Mutations in a minibinder against a flavodoxin domain-containing protein

The target is a bacterial flavodoxin domain-containing protein: MKSLVLFDSMSGNTEKVAAAICKTLESEAMAPQMTKVGKETDLDFYDYDLVCVGSPVIDWLPTQTMMNFIKKKLKGYNRQGLIKPAAPIIPGKFGVCFGTFAGPHIGEREALPMTMWFRSFLEHIGFTVLDSWHIVGQFNNREDLNISGRLGNIRNRPNENDLADVENRVRGVLASLEAWRS

The starting binder has 68 residues: SDDELEFVAGRLRDAIRFFESGSPDAASPPDVEALVADLAEEYGDEPELRELFERYDRAVAAFDEANR

Co-folded model of the target and the binder:
């Protein structure tokens, strides 16, 4: 199987999570490509069997940069006739959604619309979404919110335990995909 | 190019939302300010981006006032 870890990151928290996903996929022979969305990003989601897509939460959604990239790809797929009524499931195409959040006001619920946005996209293009992961990430310069928010003290998150949990979740998804990994 | 300006516009909108909403998951204020300073150095004279840079400046000013 071939995998993609596509992400955006502004402060590095999401990049740490993406790197942990990618490291685990590599150790499991999933041939991962790790890509931060950028000006020159040119990829085709259909070239990959497992797509992990992620972003930090901004205003409950992915970054505008990531949403613009995905919308451009979707427009291209529509022009190519690849988007079909009822979003037919494509055997062997799987997705995982992920992102980082601090959640100082309402906790994990700050991130739910973001991962649902990614899920909606992946399902729209025929992928089967296996999981959505919300990983705590600290603010770099808002110590008041790092200490006193809805989740309590989130300093130094994501930490080694957070990243180890991500690695375990990746291995769990791969166990679910055993029939495709031969 | 139009694709390049669209990408930069997306980055500016992310920065504006950070300061307007206080979205804490994106970055710290100095990191976002450094990102936008780099964009302004390269794209600050682009007419299509002028309104976004102006909106960004207002968002930062309002954020600084609210957090004084």
């Amino acid at each position: 199987m071939k995998s993609l870890v596509l992400f955006d990151s502004m402060s590095g928290n999401t990049e740490k999570v993406a790197a942990a996903i990618c490291k685990t996929l590599e150790s499991e022979a999933m041939a991962p490509q790790m890509t931060k969305v950028g000006k020159e990003t040119d990829l085709d989601f259909y070239d990959y069997d497992l797509v992990c897509v992620g972003s930090p939460v901004i205003d409950w959604l992915p970054t505008q940069t990531m949403m613009n990239f995905i919308k451009k790809k979707l427009k291209g797929y529509n022009r190519q006739g690849l988007i079909k009524p009822a979003a037919p499931i494509i055997p062997g195409k799987f997705g995982v959604c992920f992102g980082t959040f601090a959640g100082p006001h309402i906790g994990e619920r700050e991130a739910l619309p973001m991962t649902m946005w990614f899920r909606s996209f992946l399902e729209h293009i025929g992928f089967t979404v296996l999981d959505s992961w919300h990983i705590v990430g600290q603010f770099n310069n808002r110590e008041d919110l790092n200490i006193s928010g809805r989740l309590g003290n989130i300093r130094n998150r994501p930490n080694e335990n957070d990243l180890a949990d991500v690695e375990n979740r990746v291995r769990g998804v791969l166990a679910s995909l055993e029939a495709w990994r031969s | 190019s139009d694709d390049e300006l669209e990408f930069v516009a997306g980055r500016l909108r992310d920065a504006i939302r950070f300061f307007e909403s206080g979205s804490p998951d994106a970055a710290s204020p100095p990191d976002v300010e450094a990102l936008v300073a780099d964009l302004a150095e390269e794209y600050g004279d682009e007419p299509e981006l002028r309104e976004l840079f102006e909106r960004y400046d207002r968002a930062v000013a309002a954020f600084d006032e609210a957090n004084r």

All structures and binding outcomes described here are predicted by computation, and none is measured.

Arg11Lys/Asn67Trp ranks worse than the starting binder, which remains the current lead. Arg11, in helix 1, forms a salt bridge with target Asp8 and hydrogen bonds with target Thr65, while Asn67, in helix 3, has no steady contact. The mutant cannot be placed reliably on the target. Lysine keeps the charge but may miss the reach and hydrogen bonding of arginine.

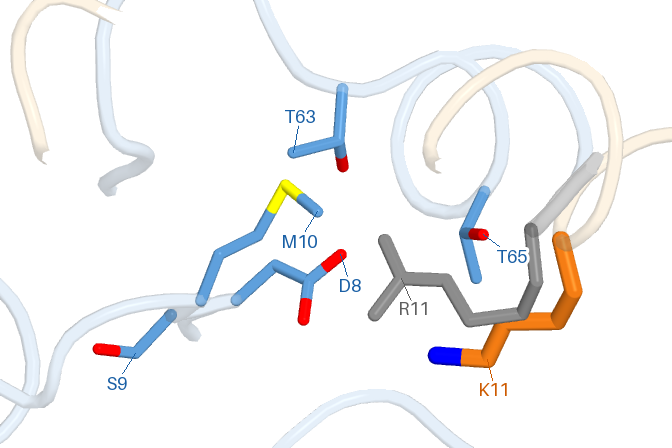
Arg11Lys, with the old side chain in gray, the new one in orange and target residues, including Asp8 and Thr65, in blue. Each close-up shows one of several predicted models, with close polar atoms joined by dashes; only those that persist from model to model count as bonds in the text.

Arg11Glu/Asp14Leu/Ser21Arg, all in helix 1, is predicted to destabilize the complex. Glu11 would face the like charge of target Asp8, and leucine cannot reproduce the hydrogen bonds from Asp14 to target Gln64 and Thr65. Ser21 has no steady partner, so the other two mutations more readily explain why no dependable binding mode emerges.

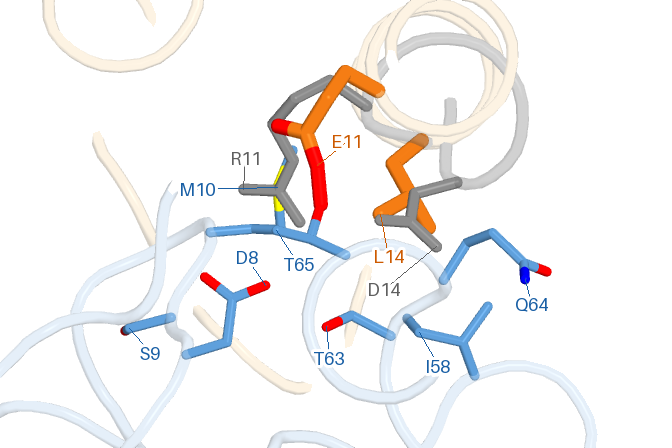
Asp14Leu and Arg11Glu with target Asp8, Gln64 and Thr65.

Asp25Val/Ser28Asp/Tyr43Arg is expected to hurt. Loop residues Asp25 and Ser28 only graze the target, whereas Tyr43, in helix 2, hydrogen bonds to target Lys39. Arginine could repel that lysine, but the mutant's placement is too uncertain to tell.

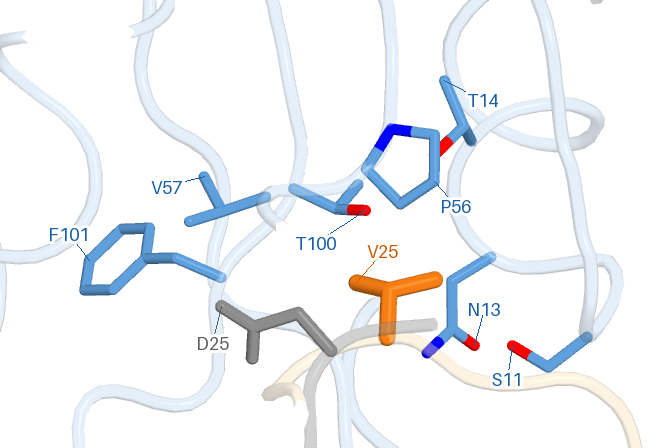
Asp25Val with target Ser11, Pro56 and Thr100.

For Glu4Arg/Pro29Ser, the predicted effect is negative. Glu4, in helix 1, forms a salt bridge with target Lys39, while Pro29, in helix 2, lacks a steady contact. No trustworthy complex results, plausibly because charge reversal turns attraction into repulsion.

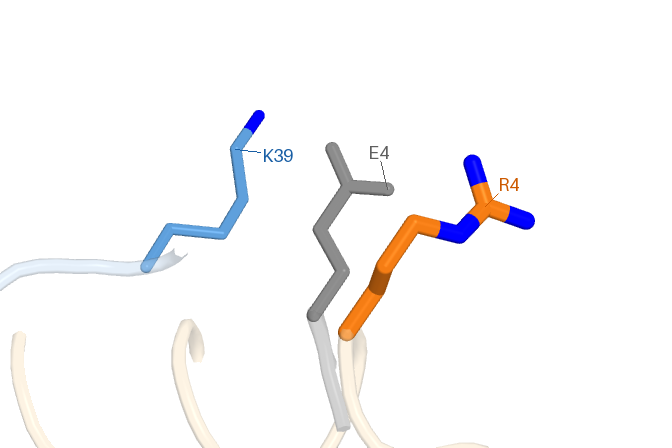
Glu4Arg with target Lys39.

Phe7Tyr/Asp14Lys is predicted to be harmful. Phe7, in helix 1, rests against target Gly38, Lys39 and Thr65, and tyrosine preserves its ring. Lysine, however, cannot accept hydrogen bonds from the target backbone as Asp14 does, making it the likelier reason that the mutant finds no clear orientation.

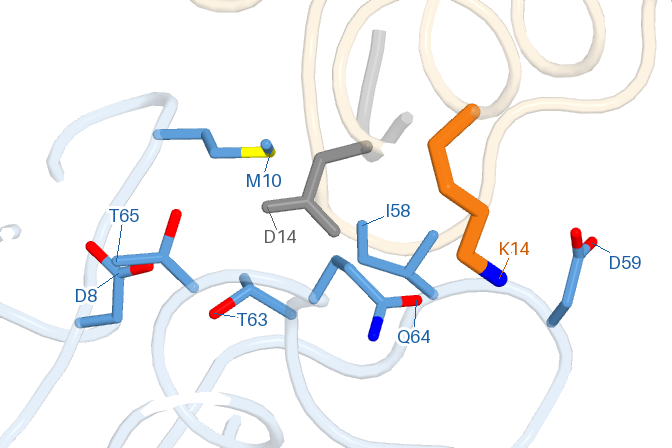
Asp14Lys with target Asp8, Thr63, Gln64 and Thr65.

Ser23Arg/Asp25Trp/Ser28Asp ranks worse. In the current lead, Ser23 brushes target Ile58, Asp25 target Ser11, Pro56 and Thr100, and Ser28 target Asn140. Such light contacts explain little, and the mutant's own are unresolved, though the loop may lack room for larger side chains.

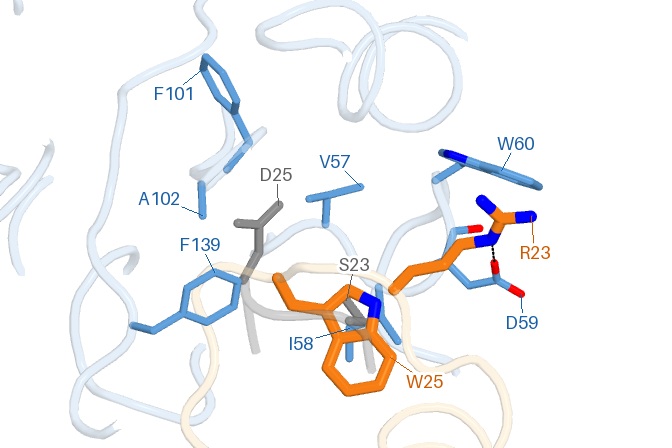
Asp25Trp and Ser23Arg with target Ile58, Trp60 and Phe139.

Phe7Thr/Asp25Glu is predicted to destabilize the complex. Threonine removes the broad ring lying on target Gly38 and Lys39, and glutamate extends the loop's acid by a methylene group. Either could account for the loss of a well-defined binding mode.

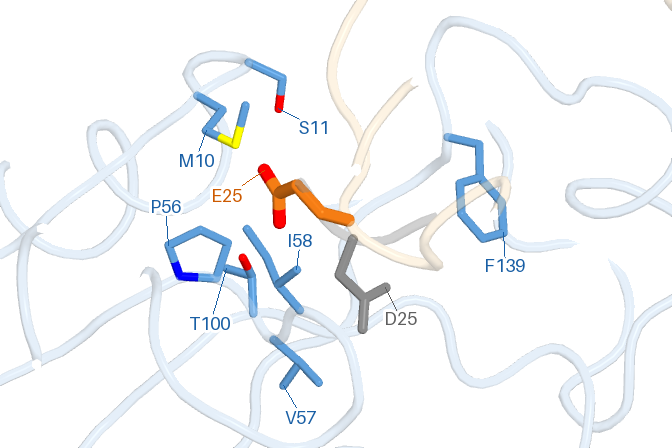
Asp25Glu with target Ser11, Pro56 and Thr100.

The predicted effect of Asp14Glu/Val32Phe is negative. The longer acid may misalign the hydrogen bonds to target Gln64 and Thr65, while phenylalanine may crowd target Met10, which Val32 touches from helix 2. Without a reliable model of the complex, both remain inferences.

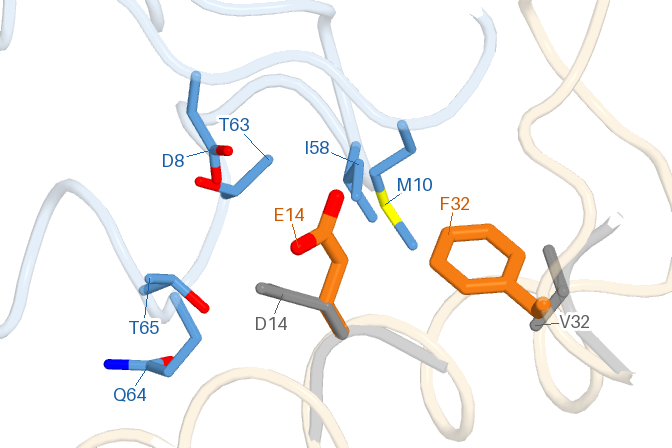
Asp14Glu and Val32Phe, overlaid on the earlier design's pose, with target Met10, Gln64 and Thr65.

Asp3Glu/Phe7Tyr/Ser28Thr is predicted to be harmless, but brings no gain and is not kept. In helix 1, Glu3 still touches target Lys72 but loses the salt bridge, and Tyr7 keeps the partners of phenylalanine. Thr28, like serine, only skims target Asn140. Elsewhere, Asp25 gains a hydrogen bond to the backbone of target Gly12.

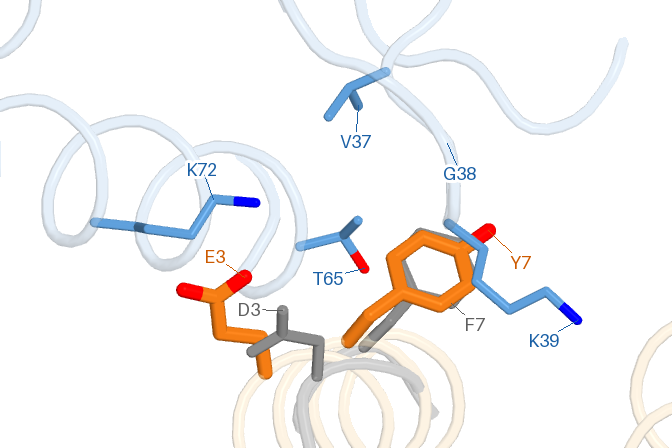
Phe7Tyr and Asp3Glu with target Gly38, Lys39, Thr65 and Lys72.

Arg13Lys/Ala26Ile ranks about level with the current lead, which stays. Lys13, in helix 1, lies against target Gln64 as arginine does. In the loop, Ala26 hardly reaches target Ser11, whereas Ile26 bonds to it through the backbone and meets target Met10, Pro56 and Ile58. Binder Pro24 loses contact with target Ala102, which may offset these additions.

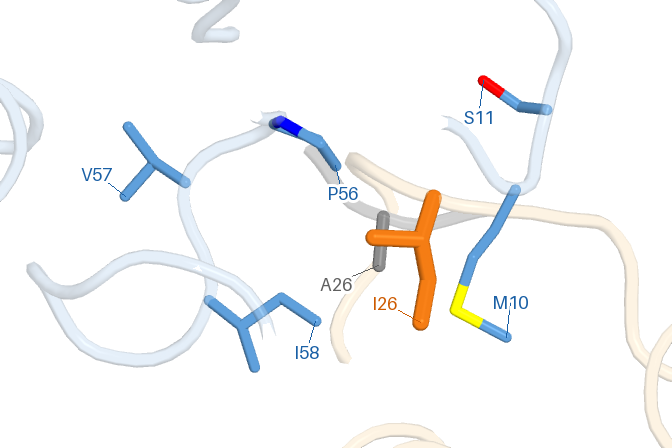
Ala26Ile with target Met10, Ser11, Pro56 and Ile58.

Phe7Tyr/Ala26Gly is predicted to stabilize the complex greatly and becomes the current lead. Tyr7 retains the packing on target Gly38, Lys39 and Thr65, and the Gly26 backbone gains a hydrogen bond to target Asn140. Glycine allows backbone shapes that alanine disfavors and may let the loop settle. Since earlier mutants with Tyr7 bring no gain, glycine is the likelier contributor, although neither mutation is tested alone.

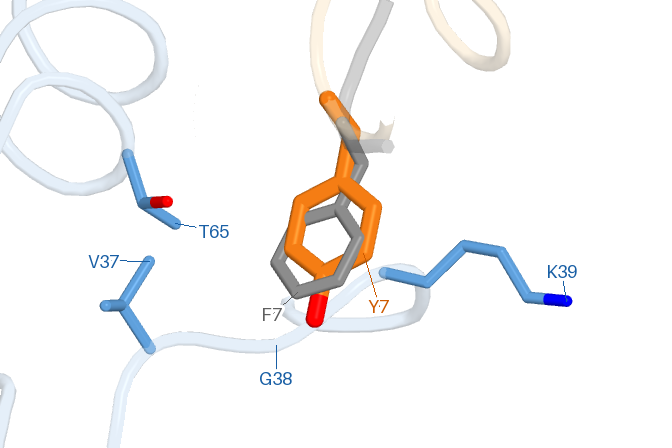
Phe7Tyr with target Gly38, Lys39 and Thr65.

Asp25Gln/Asp31Glu ranks far worse. In the current lead, Asp25 hydrogen bonds to target Ser9 and Thr14 and to the backbone of target Met10, Asn13 and Thr14. Such a nest of donors suits a compact anion. Neutral Gln25 leaves it for target Thr100 and Phe101, which probably explains the loss. Position 31, in helix 2, gains only glancing contacts with target Ser11 and Asn140.

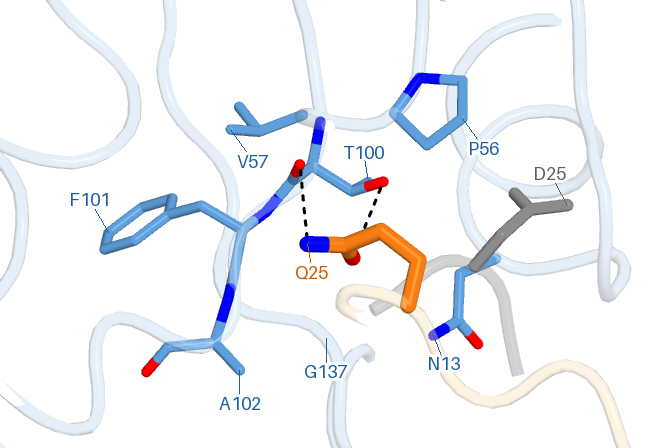
Asp25Gln with target Asn13, Pro56, Thr100 and Phe101.

Asp14Glu/Glu42Trp is expected to hurt badly. Tryptophan removes the salt bridge between Glu42, in helix 2, and target Lys39, and the mutant has no dependable placement. Both mutants so far carrying Glu14 fare poorly, suggesting that the bonds to target Gln64 and Thr65 need the shorter acid.

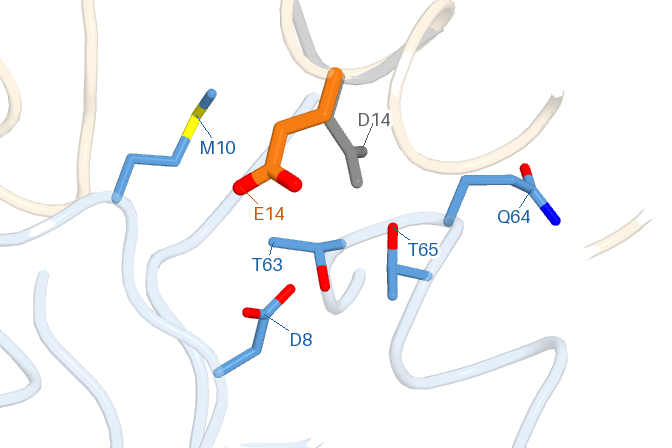
Asp14Glu, overlaid on the earlier design's pose, with target Thr63, Gln64 and Thr65.

Gly10Ala/Arg13Glu/Leu35Glu is predicted to be helpful and is carried forward. Ala10 rests on target Gln64, which glycine only grazes, and may also steady helix 1. Glu13 largely withdraws from that glutamine, and position 35, in helix 2, has no steady contact before or after. The Gly26 hydrogen bond and Glu42 salt bridge disappear, so contacts explain the gain only partly.

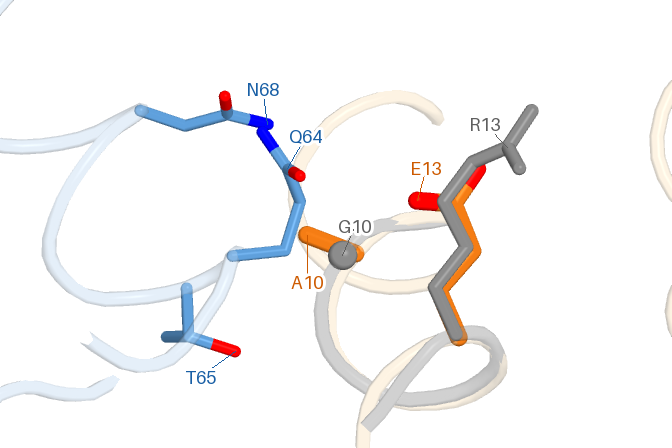
Gly10Ala and Arg13Glu with target Gln64, Thr65 and Asn68.

Arg17Ala/Ser21Thr, both in helix 1, ranks better and becomes the current lead. Ala17 gives up a salt bridge with target Asp59 and most contact with target Ile58, while Thr21 loses faint contacts with target Phe139 and Arg142. The benefit may be indirect, because Arg11 now lies against target Met10, and Pro24 against target Pro56 and Phe139.

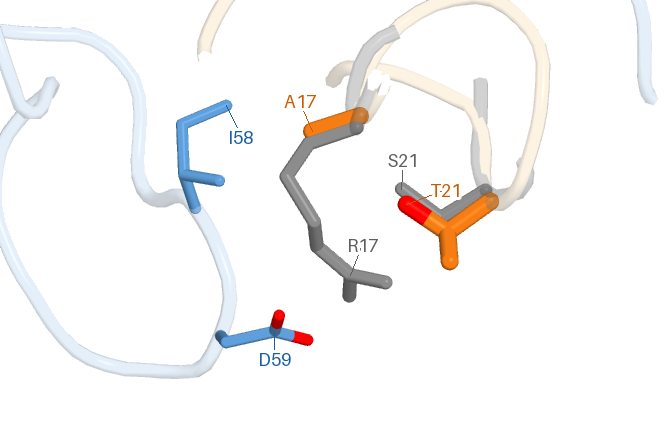
Arg17Ala and Ser21Thr with target Ile58 and Asp59.

For Tyr7Ile/Asp14Ala/Ala27Leu, the predicted effect is strongly negative. The mutant loses both the ring on target Gly38 and Lys39 and the carboxylate bonded to target Gln64 and Thr65, and it adds bulk where loop residue Ala27 meets target Met10. No convincing complex is modelled, and the three effects cannot be separated.

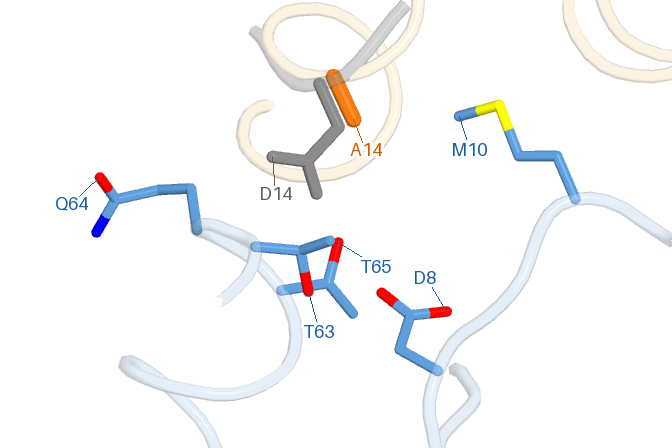
Asp14Ala, overlaid on the earlier design's pose, with target Thr63, Gln64 and Thr65.

Gly22Ile/Val32Leu is predicted to destabilize the complex severely. Ile22, in the loop, firms up a faint contact with target Asn141, and Leu32 still touches target Met10. However, Glu4 loses its salt bridge with target Lys39, and Pro24 its backbone hydrogen bond to target Asn13. A stiffer loop or added bulk may disturb the wider fit.

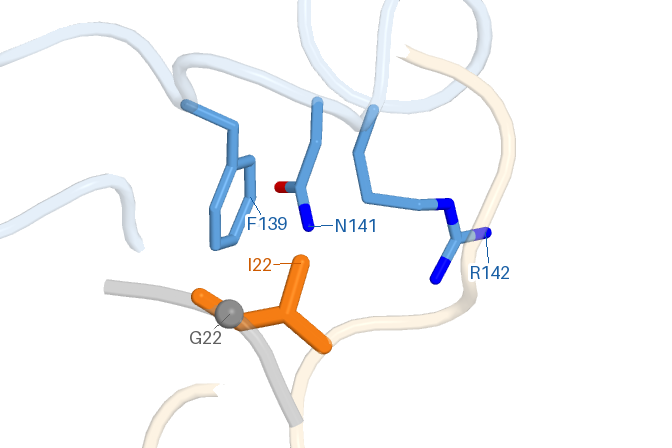
Gly22Ile with target Phe139, Asn141 and Arg142.

Asp3Glu/Tyr7Leu/Asp25Pro ranks far worse. The binder shifts, Glu3 loses the salt bridge with target Lys72, and Leu7 trades target Gly38 and Thr65 for Asn68 and Phe69. Pro25 moves to target Ala102, Phe139 and Asn140, abandoning the hydrogen bond network of aspartate, which is probably a major cost.

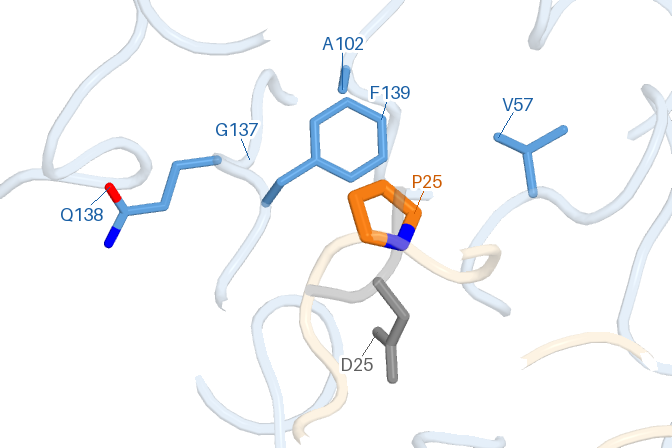
Asp25Pro, with the old binder overlaid on the new pose, beside target Ala102, Gln138 and Phe139.

The best design carries Phe7Tyr/Gly10Ala/Arg13Glu/Arg17Ala/Ser21Thr/Ala26Gly/Leu35Glu, ranks far better than the start and has a confidently predicted interface: SDDELEYVAARLEDAIAFFETGSPDGASPPDVEAEVADLAEEYGDEPELRELFERYDRAVAAFDEANR

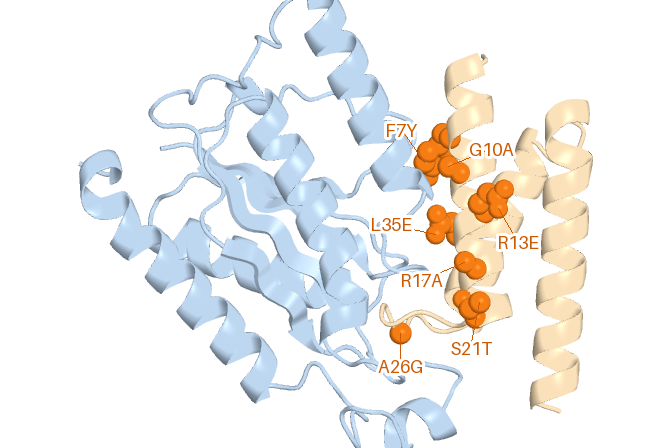
The final complex, with the target in pale blue, the binder in pale orange and side chains that differ from the start as orange spheres.

The predictions favor two short acids as the binder's anchors: Asp14 against target Gln64 and Thr65, and Asp25 in the nest running from target Ser9 to Thr14. They also favor an aromatic ring at position 7, Arg11 opposite target Asp8, Asp3 and Glu6 facing target Lys72, and Glu4, Glu42 and Tyr43 around target Lys39. Compact nonpolar residues complete the modelled fit, with Ala10 on target Gln64, Pro24 between target Pro56 and Phe139, and Ala27 and Val32 on target Met10. Glycine appears to suit loop positions 22 and 26. Because every mutant combines mutations, these preferences are inferred, but the predictions argue against lengthening or neutralizing either anchor, placing positive charge beside target Lys39, removing the ring at position 7, or adding bulk at positions 22 and 32.